Interviewer: The target is a NIPSNAP family protein from Chryseobacterium.

Target sequence: MYEISKENKQIFLDRFRDHALRIMKKYSFTIVSIWESEFNEKTEFVYLLEWKDENVMKTAWQGFMTDKEWKDIKMQTAKQYGNFVNEIEDRILKLTDFSPEKRLLK

Starting minibinder sequence: QNLASMSLSGLSKAEMFALMKRIVAEVRRRRRNGESEEDREEIRRLELRGTMIFRRYFALSDNGIGDDAEEMVALLQELLQQ

In silico complex, binder last:
């Protein structure tokens, strides 16, 4: 979950749609769903990822965040529009065996 | 709570570095001194926590530029033994 700037919400969403998704795929990200919300005067952006295991996840985040194209895009958008992300929160979730949905990519 | 379960919410850049350095030091200590199941499990939890700090550092808008970013990358590489 990302708390993002209300003023630059659409710029953030456009960057994620046009660049982050493509580059994440390069590092074997599997994105289940992507949501936005307004909660307690905060603009939030939420996505759910699925991982085969913790090692795949650790390697993927290291690769994505150090990807040169992604770093350059973040730098350029920060230079032009300023900061978008005020806070993030993460949770590691364990799928229960009674969940209606099961992992499709195991 | 322990080092692997501390909340990351609201941490500054300096606090994230301090926490990451403590995590790396603790993992290094456990790798030297122990091969118990408890040590392996705690190392796993600390590696996950360090990955979350790394992600948080680079997700916040004004981070990821300059020498500090390279230091955070090096800390994660040591943590994951890469």
């Amino acid at each position: 979950m990302y708390e993002i700037s209300k003023e630059n919400k659409q710029i953030f969403l456009d960057r994620f749609r046009d660049h982050a998704l493509r580059i994440m795929k390069k590092y074997s990200f599997t994105i289940v769903s992507i949501w936005e919300s307004e909660f307690n005067e905060k603009t939030e952006f939420v996505y759910l990822l699925e991982w085969k295991d913790e090692n795949v996840m650790k390697t993927a985040w290291q690769g994505f965040m150090t990807d040169k194209e992604w770093k350059d895009i973040k730098m350029q958008t920060a230079k032009q529009y300023g900061n978008f992300v005020n806070e993030i929160e993460d949770r590691i979730l364990k799928l229960t065996d009674f969940s209606p949905e099961k992992r499709l990519l195991k | 709570q322990n080092l692997a379960s501390m909340s990351l919410s609201g941490l500054s850049k300096a606090e994230m570095f301090a926490l990451m350095k403590r995590i790396v030091a603790e993992v290094r200590r456990r790798r030297r001194n122990g091969e118990s199941e408890e040590d392996r499990e705690e190392i796993r939890r600390l590696e996950l926590r360090g990955t979350m700090i790394f992600r948080r550092y680079f997700a916040l808008s004004d981070n990821g530029i300059g020498d500090d970013a390279e230091e955070m990358v090096a800390l994660l590489q040591e943590l994951l033994q890469q």

All structures and changes in binding here are predictions, not measurements.

The first candidate is L48->A, in binder helix 2, where leucine rests against target M57 and I92. Is it predicted to strengthen or weaken binding?

Designer: To weaken it greatly, with no reliable bound arrangement. Alanine is probably too small to cover that hydrophobic patch.

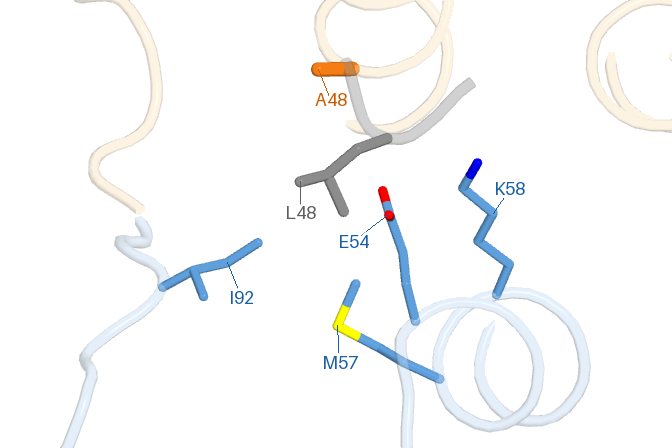
L48->A near target M57 and I92, with the old side chain gray, the new one orange and target residues blue. The close-ups each come from a single predicted structure, whose polar contacts are dashed; the text goes by what most predictions agree on, which may be fewer bonds.

Interviewer: S9->K changes a binder loop serine that only grazes target E87. Does predicted binding rise?

Designer: Yes, it rises. Lysine lies against target E87 and forms a salt bridge with E89, so its length and positive charge seem to suit this acidic strand. The swap joins the baseline, the best design so far.

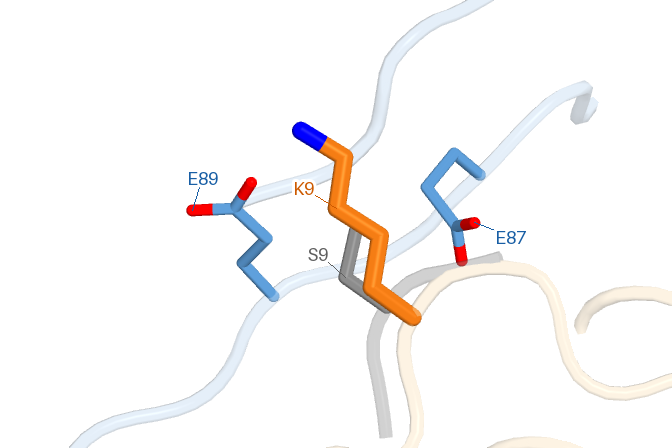
S9->K beside target E87 and E89.

Interviewer: Next come M52->W, F54->M, R55->Y and Q77->N. Binder M52 brushes target D90, F54 meets Q62 and M65, and Q77 grazes Q62. Binder R55 hydrogen-bonds to Y2 and Y47, touches W61 and pairs with D90. Would these swaps disrupt binding?

Designer: Yes, predicted binding is severely disrupted, and no convincing complex emerges. Losing arginine's polar network may matter, but no swap can be blamed individually.

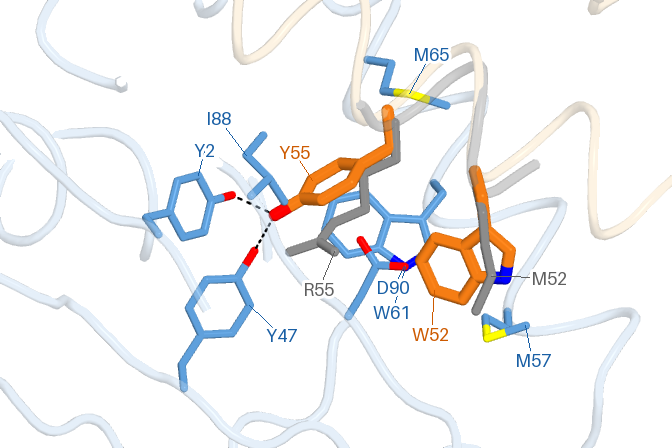
R55->Y and M52->W near target Y2, Y47, W61 and D90.

Interviewer: K13->Q alters a residue in binder helix 1 with no lasting target contact. Is binding expected to strengthen or weaken?

Designer: Neither; it stays about the same. Glutamine finds no steady partner either. Contacts appear elsewhere, including binder R56 with the backbone of target I88, without evident benefit. K13 stays.

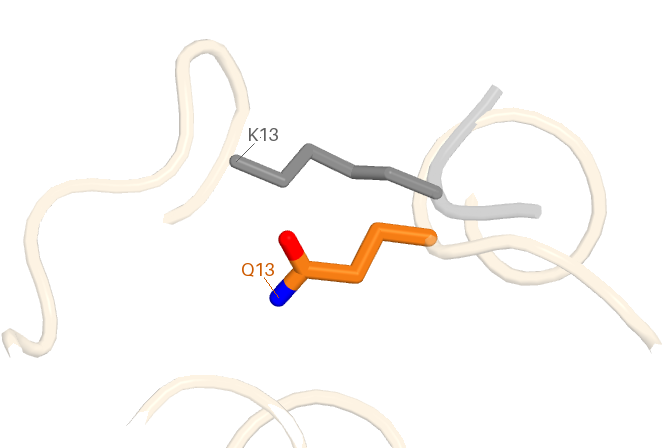
K13->Q, with no target residue near enough to draw.

Interviewer: L60->E replaces a binder loop leucine lying against target V85 and E87. Does modelled binding rise?

Designer: No, it falls sharply. Glutamate touches target N83 instead, and the binder loses its salt bridge to E89 and hydrogen bond to Y47 despite gains elsewhere. Repulsion from E87 and lost hydrophobic contact may shift the binder.

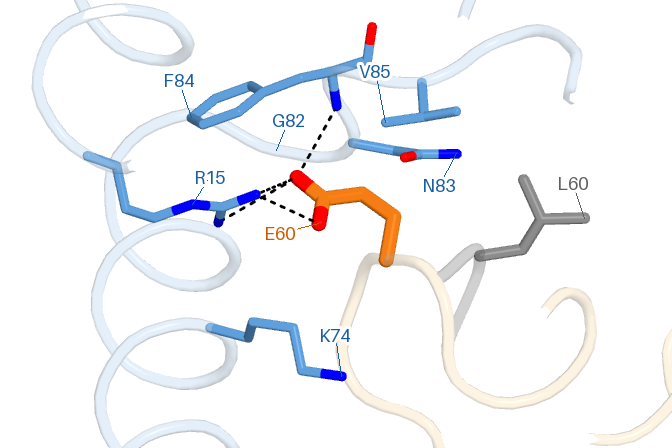
L60->E near target N83, F84 and V85, with the old binder overlaid on the new pose.

Interviewer: Would L48->E, replacing the leucine against target I92, disrupt binding?

Designer: Yes, the prediction is a severe disruption, with no dependable placement. Together with the alanine result, this suggests that the position needs both bulk and nonpolar character.

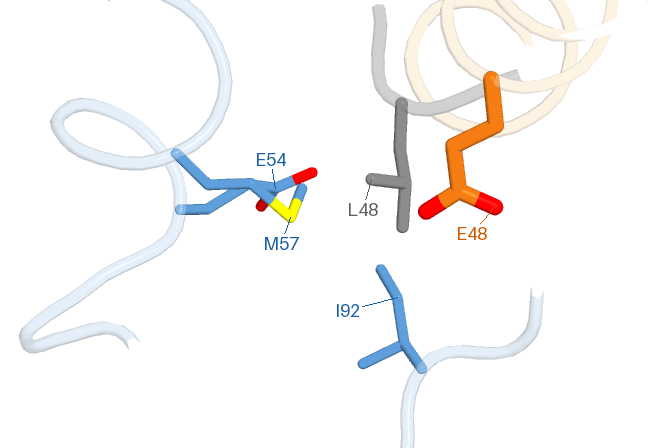
L48->E near target E54, M57 and I92.

Interviewer: R55->H replaces the helix 2 arginine that engages target Y2, Y47, W61 and D90. Is it predicted to strengthen or weaken binding?

Designer: To strengthen it. Histidine hydrogen-bonds to target Y2 and D90 and nestles against Y2 and W61. Its compact ring may fit these aromatics well enough to offset losing the salt bridge and the Y47 bond. Binder S61 also gains a backbone hydrogen bond with target V85. H55 enters the baseline.

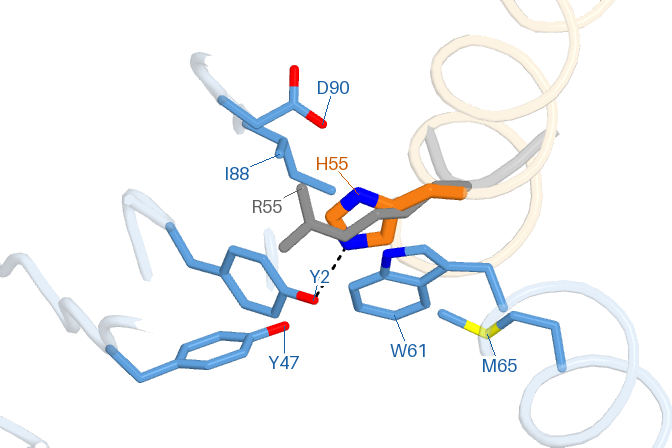
R55->H among target Y2, Y47, W61 and D90.

Interviewer: Consider R40->E, L48->E, H55->Q and L60->D. Binder R40 has no steady partner, L48 touches target M57 and I92, H55 engages Y2, W61 and D90, and L60 meets E87 and I88. Does predicted binding rise?

Designer: No, it falls steeply, leaving no credible complex. L48->E is already damaging alone, and adding negative charge near an acidic surface may compound that.

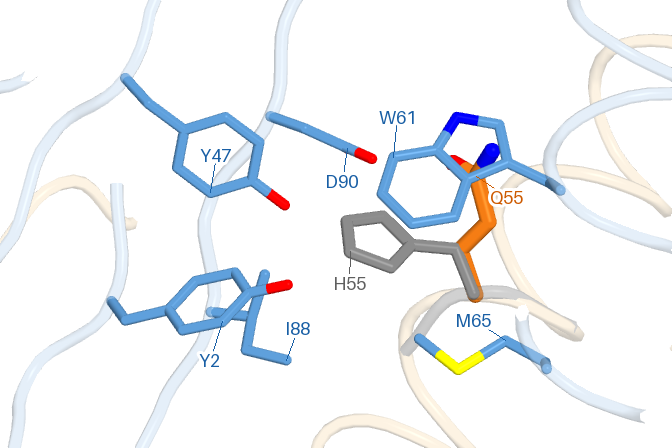
H55->Q near target Y2, W61 and D90, with the variant overlaid on the earlier pose.

Interviewer: On the current baseline, binder K13 still lacks a steady contact. Would K13->Q disrupt binding here?

Designer: No, predicted binding looks undisturbed, probably because glutamine also stays clear of the target. Elsewhere, binder S61 loses contacts while H55 and D62 gain some. The baseline is unchanged.

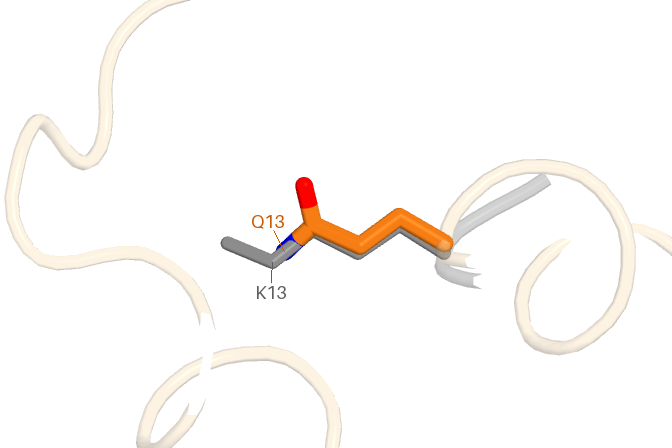
K13->Q, with no target residue within drawing range.

Interviewer: Take E47->S, H55->R, F58->M and L76->Y. Binder E47 pairs with target K58, and H55 engages Y2, W61 and D90. Binder F58 touches M65 and bonds through its backbone to K74, while L76 meets Q62. Is binding predicted to strengthen or weaken?

Designer: To weaken greatly. Arginine recovers its earlier network and tyrosine bonds to the backbone of target K58, but the K58 salt bridge and the K74 bond disappear. Those losses, along with undoing the histidine swap, plausibly contribute.

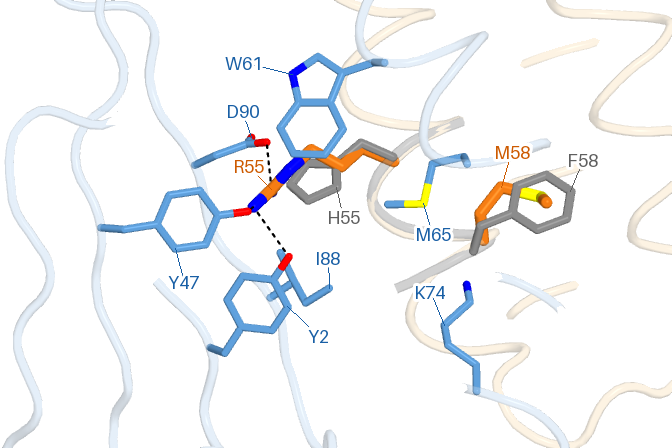
H55->R and F58->M near target Y2, M65, K74 and D90.

Interviewer: Another candidate combines T51->E, F54->L, F58->D and Q82->N. Binder T51 touches target K58 and W61, F54 covers W61, Q62 and M65, F58 contacts M65 and K74, and Q82 hydrogen-bonds to Q62. Does computed binding rise?

Designer: No, it falls a long way, and the binder's placement becomes uncertain. Removing aromatic rings and adding charges around target W61 and M65 likely spoils a hydrophobic contact surface.

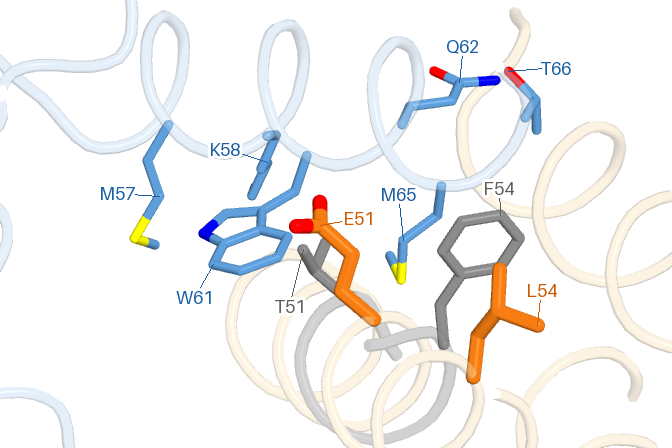
T51->E and F54->L near target K58, W61, Q62 and M65.

Interviewer: What about L11->M, I65->E, L76->Y and Q77->R? Binder loop residues L11 and I65 have no stable target contacts; in helix 3, L76 touches target Q62 and Q77 skims it. Would these swaps disrupt binding?

Designer: No, they are predicted to enhance it, and all four enter the baseline. Tyrosine keeps the Q62 contact and adds a hydrogen bond to the backbone of target K58, while the others gain no contacts. That bond may help, but L76->Y never appears alone and also occurs in a much poorer candidate.

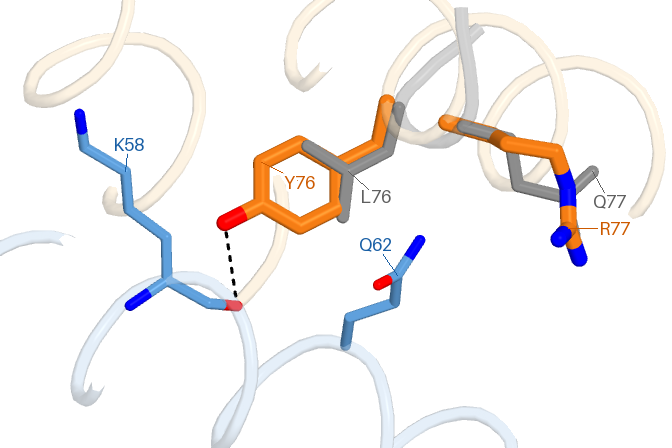
L76->Y and Q77->R beside target K58 and Q62.

Interviewer: Now take K9->R, K13->L, H55->A and E65->G. Binder K9 pairs with target E89, H55 engages Y2, W61 and D90, and K13 and E65 lack steady partners. Is binding expected to strengthen or weaken?

Designer: To weaken. Alanine retains only the W61 contact, and arginine keeps the E89 bridge but approaches the target's positive K42. Lost hydrogen bonds or charge repulsion could be responsible.

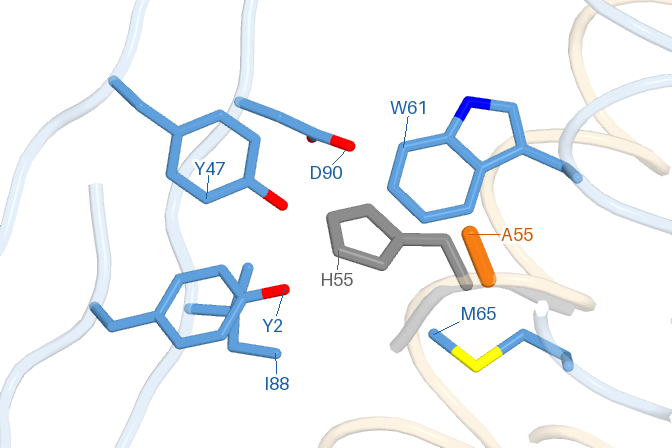
H55->A near target Y2, W61 and D90.

Interviewer: E37->A changes a residue in binder helix 2 with no persistent target contact. Does predicted binding rise?

Designer: No, it stays flat, and E37 remains. Binder D62 gains a backbone bond to target N83, but alanine has no steady partner, which likely explains the indifference.

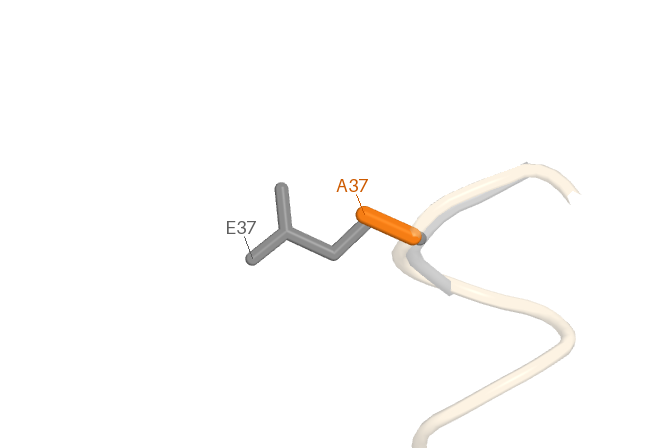
E37->A, with no target residue close enough to show.

Interviewer: R44->F replaces a helix 2 arginine that forms a salt bridge with target E54. Would that disrupt binding?

Designer: Yes, modelled binding weakens. Phenylalanine still lies against E54 but cannot pair with its charge, suggesting that the salt bridge matters.

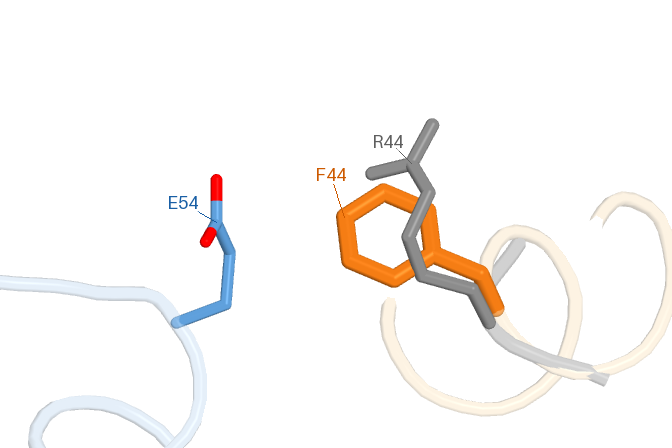
R44->F beside target E54.

Interviewer: L60->R replaces the loop leucine against target E87 and I88. Is it predicted to strengthen or weaken binding?

Designer: To weaken it. Arginine only skims target V85, N86 and I88, and new bonds from binder R56 apparently do not compensate. Since either charge fares worse here, leucine's nonpolar fit seems important.

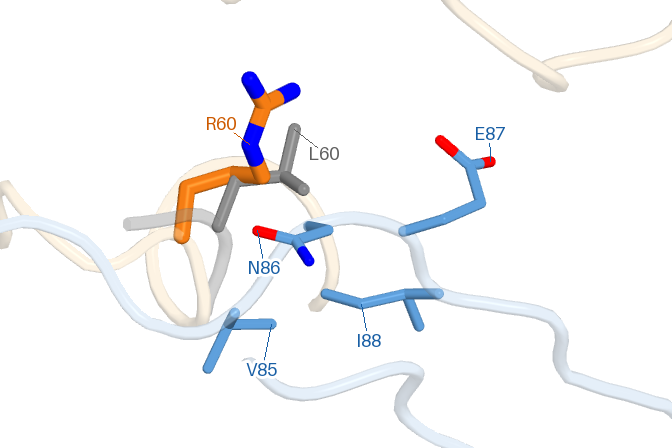
L60->R near target V85, N86, E87 and I88.

Interviewer: Which design is best overall?

Designer: The one carrying S9->K, L11->M, R55->H, I65->E, L76->Y and Q77->R. It is predicted to bind far better than the start, with a confidently modelled interface.

Its sequence: QNLASMSLKGMSKAEMFALMKRIVAEVRRRRRNGESEEDREEIRRLELRGTMIFHRYFALSDNGEGDDAEEMVALYRELLQQ

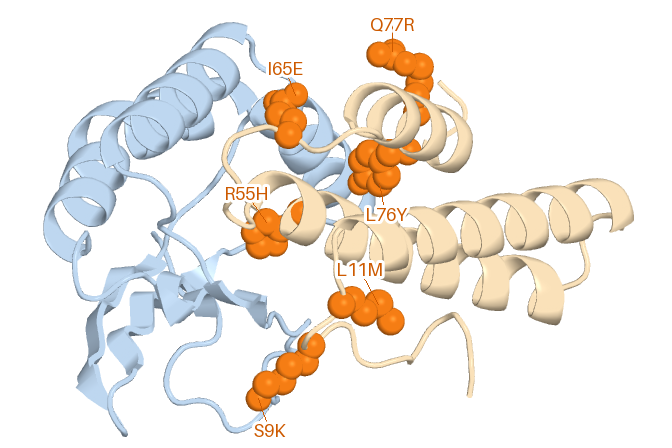
The final complex, with the target pale blue, the binder pale orange and side chains that differ from the start as orange spheres.

Interviewer: What does this target want from a binder?

Designer: The predictions favor an interface built on binder helix 2, with leucine at 48 near target M57 and I92, and histidine at 55 meeting Y2, W61 and D90. Keeping binder T51, F54 and F58 around target W61 and M65 also looks favorable, as does tyrosine at 76, though that evidence comes from combined swaps.

Around this core, they favor lysine at binder position 9 for target E89, arginine at 44 for E54, and leucine at 60 against the target's strand. They argue against shrinking binder position 48 or making it acidic, placing either charge at 60, and giving up the positive charge at 44.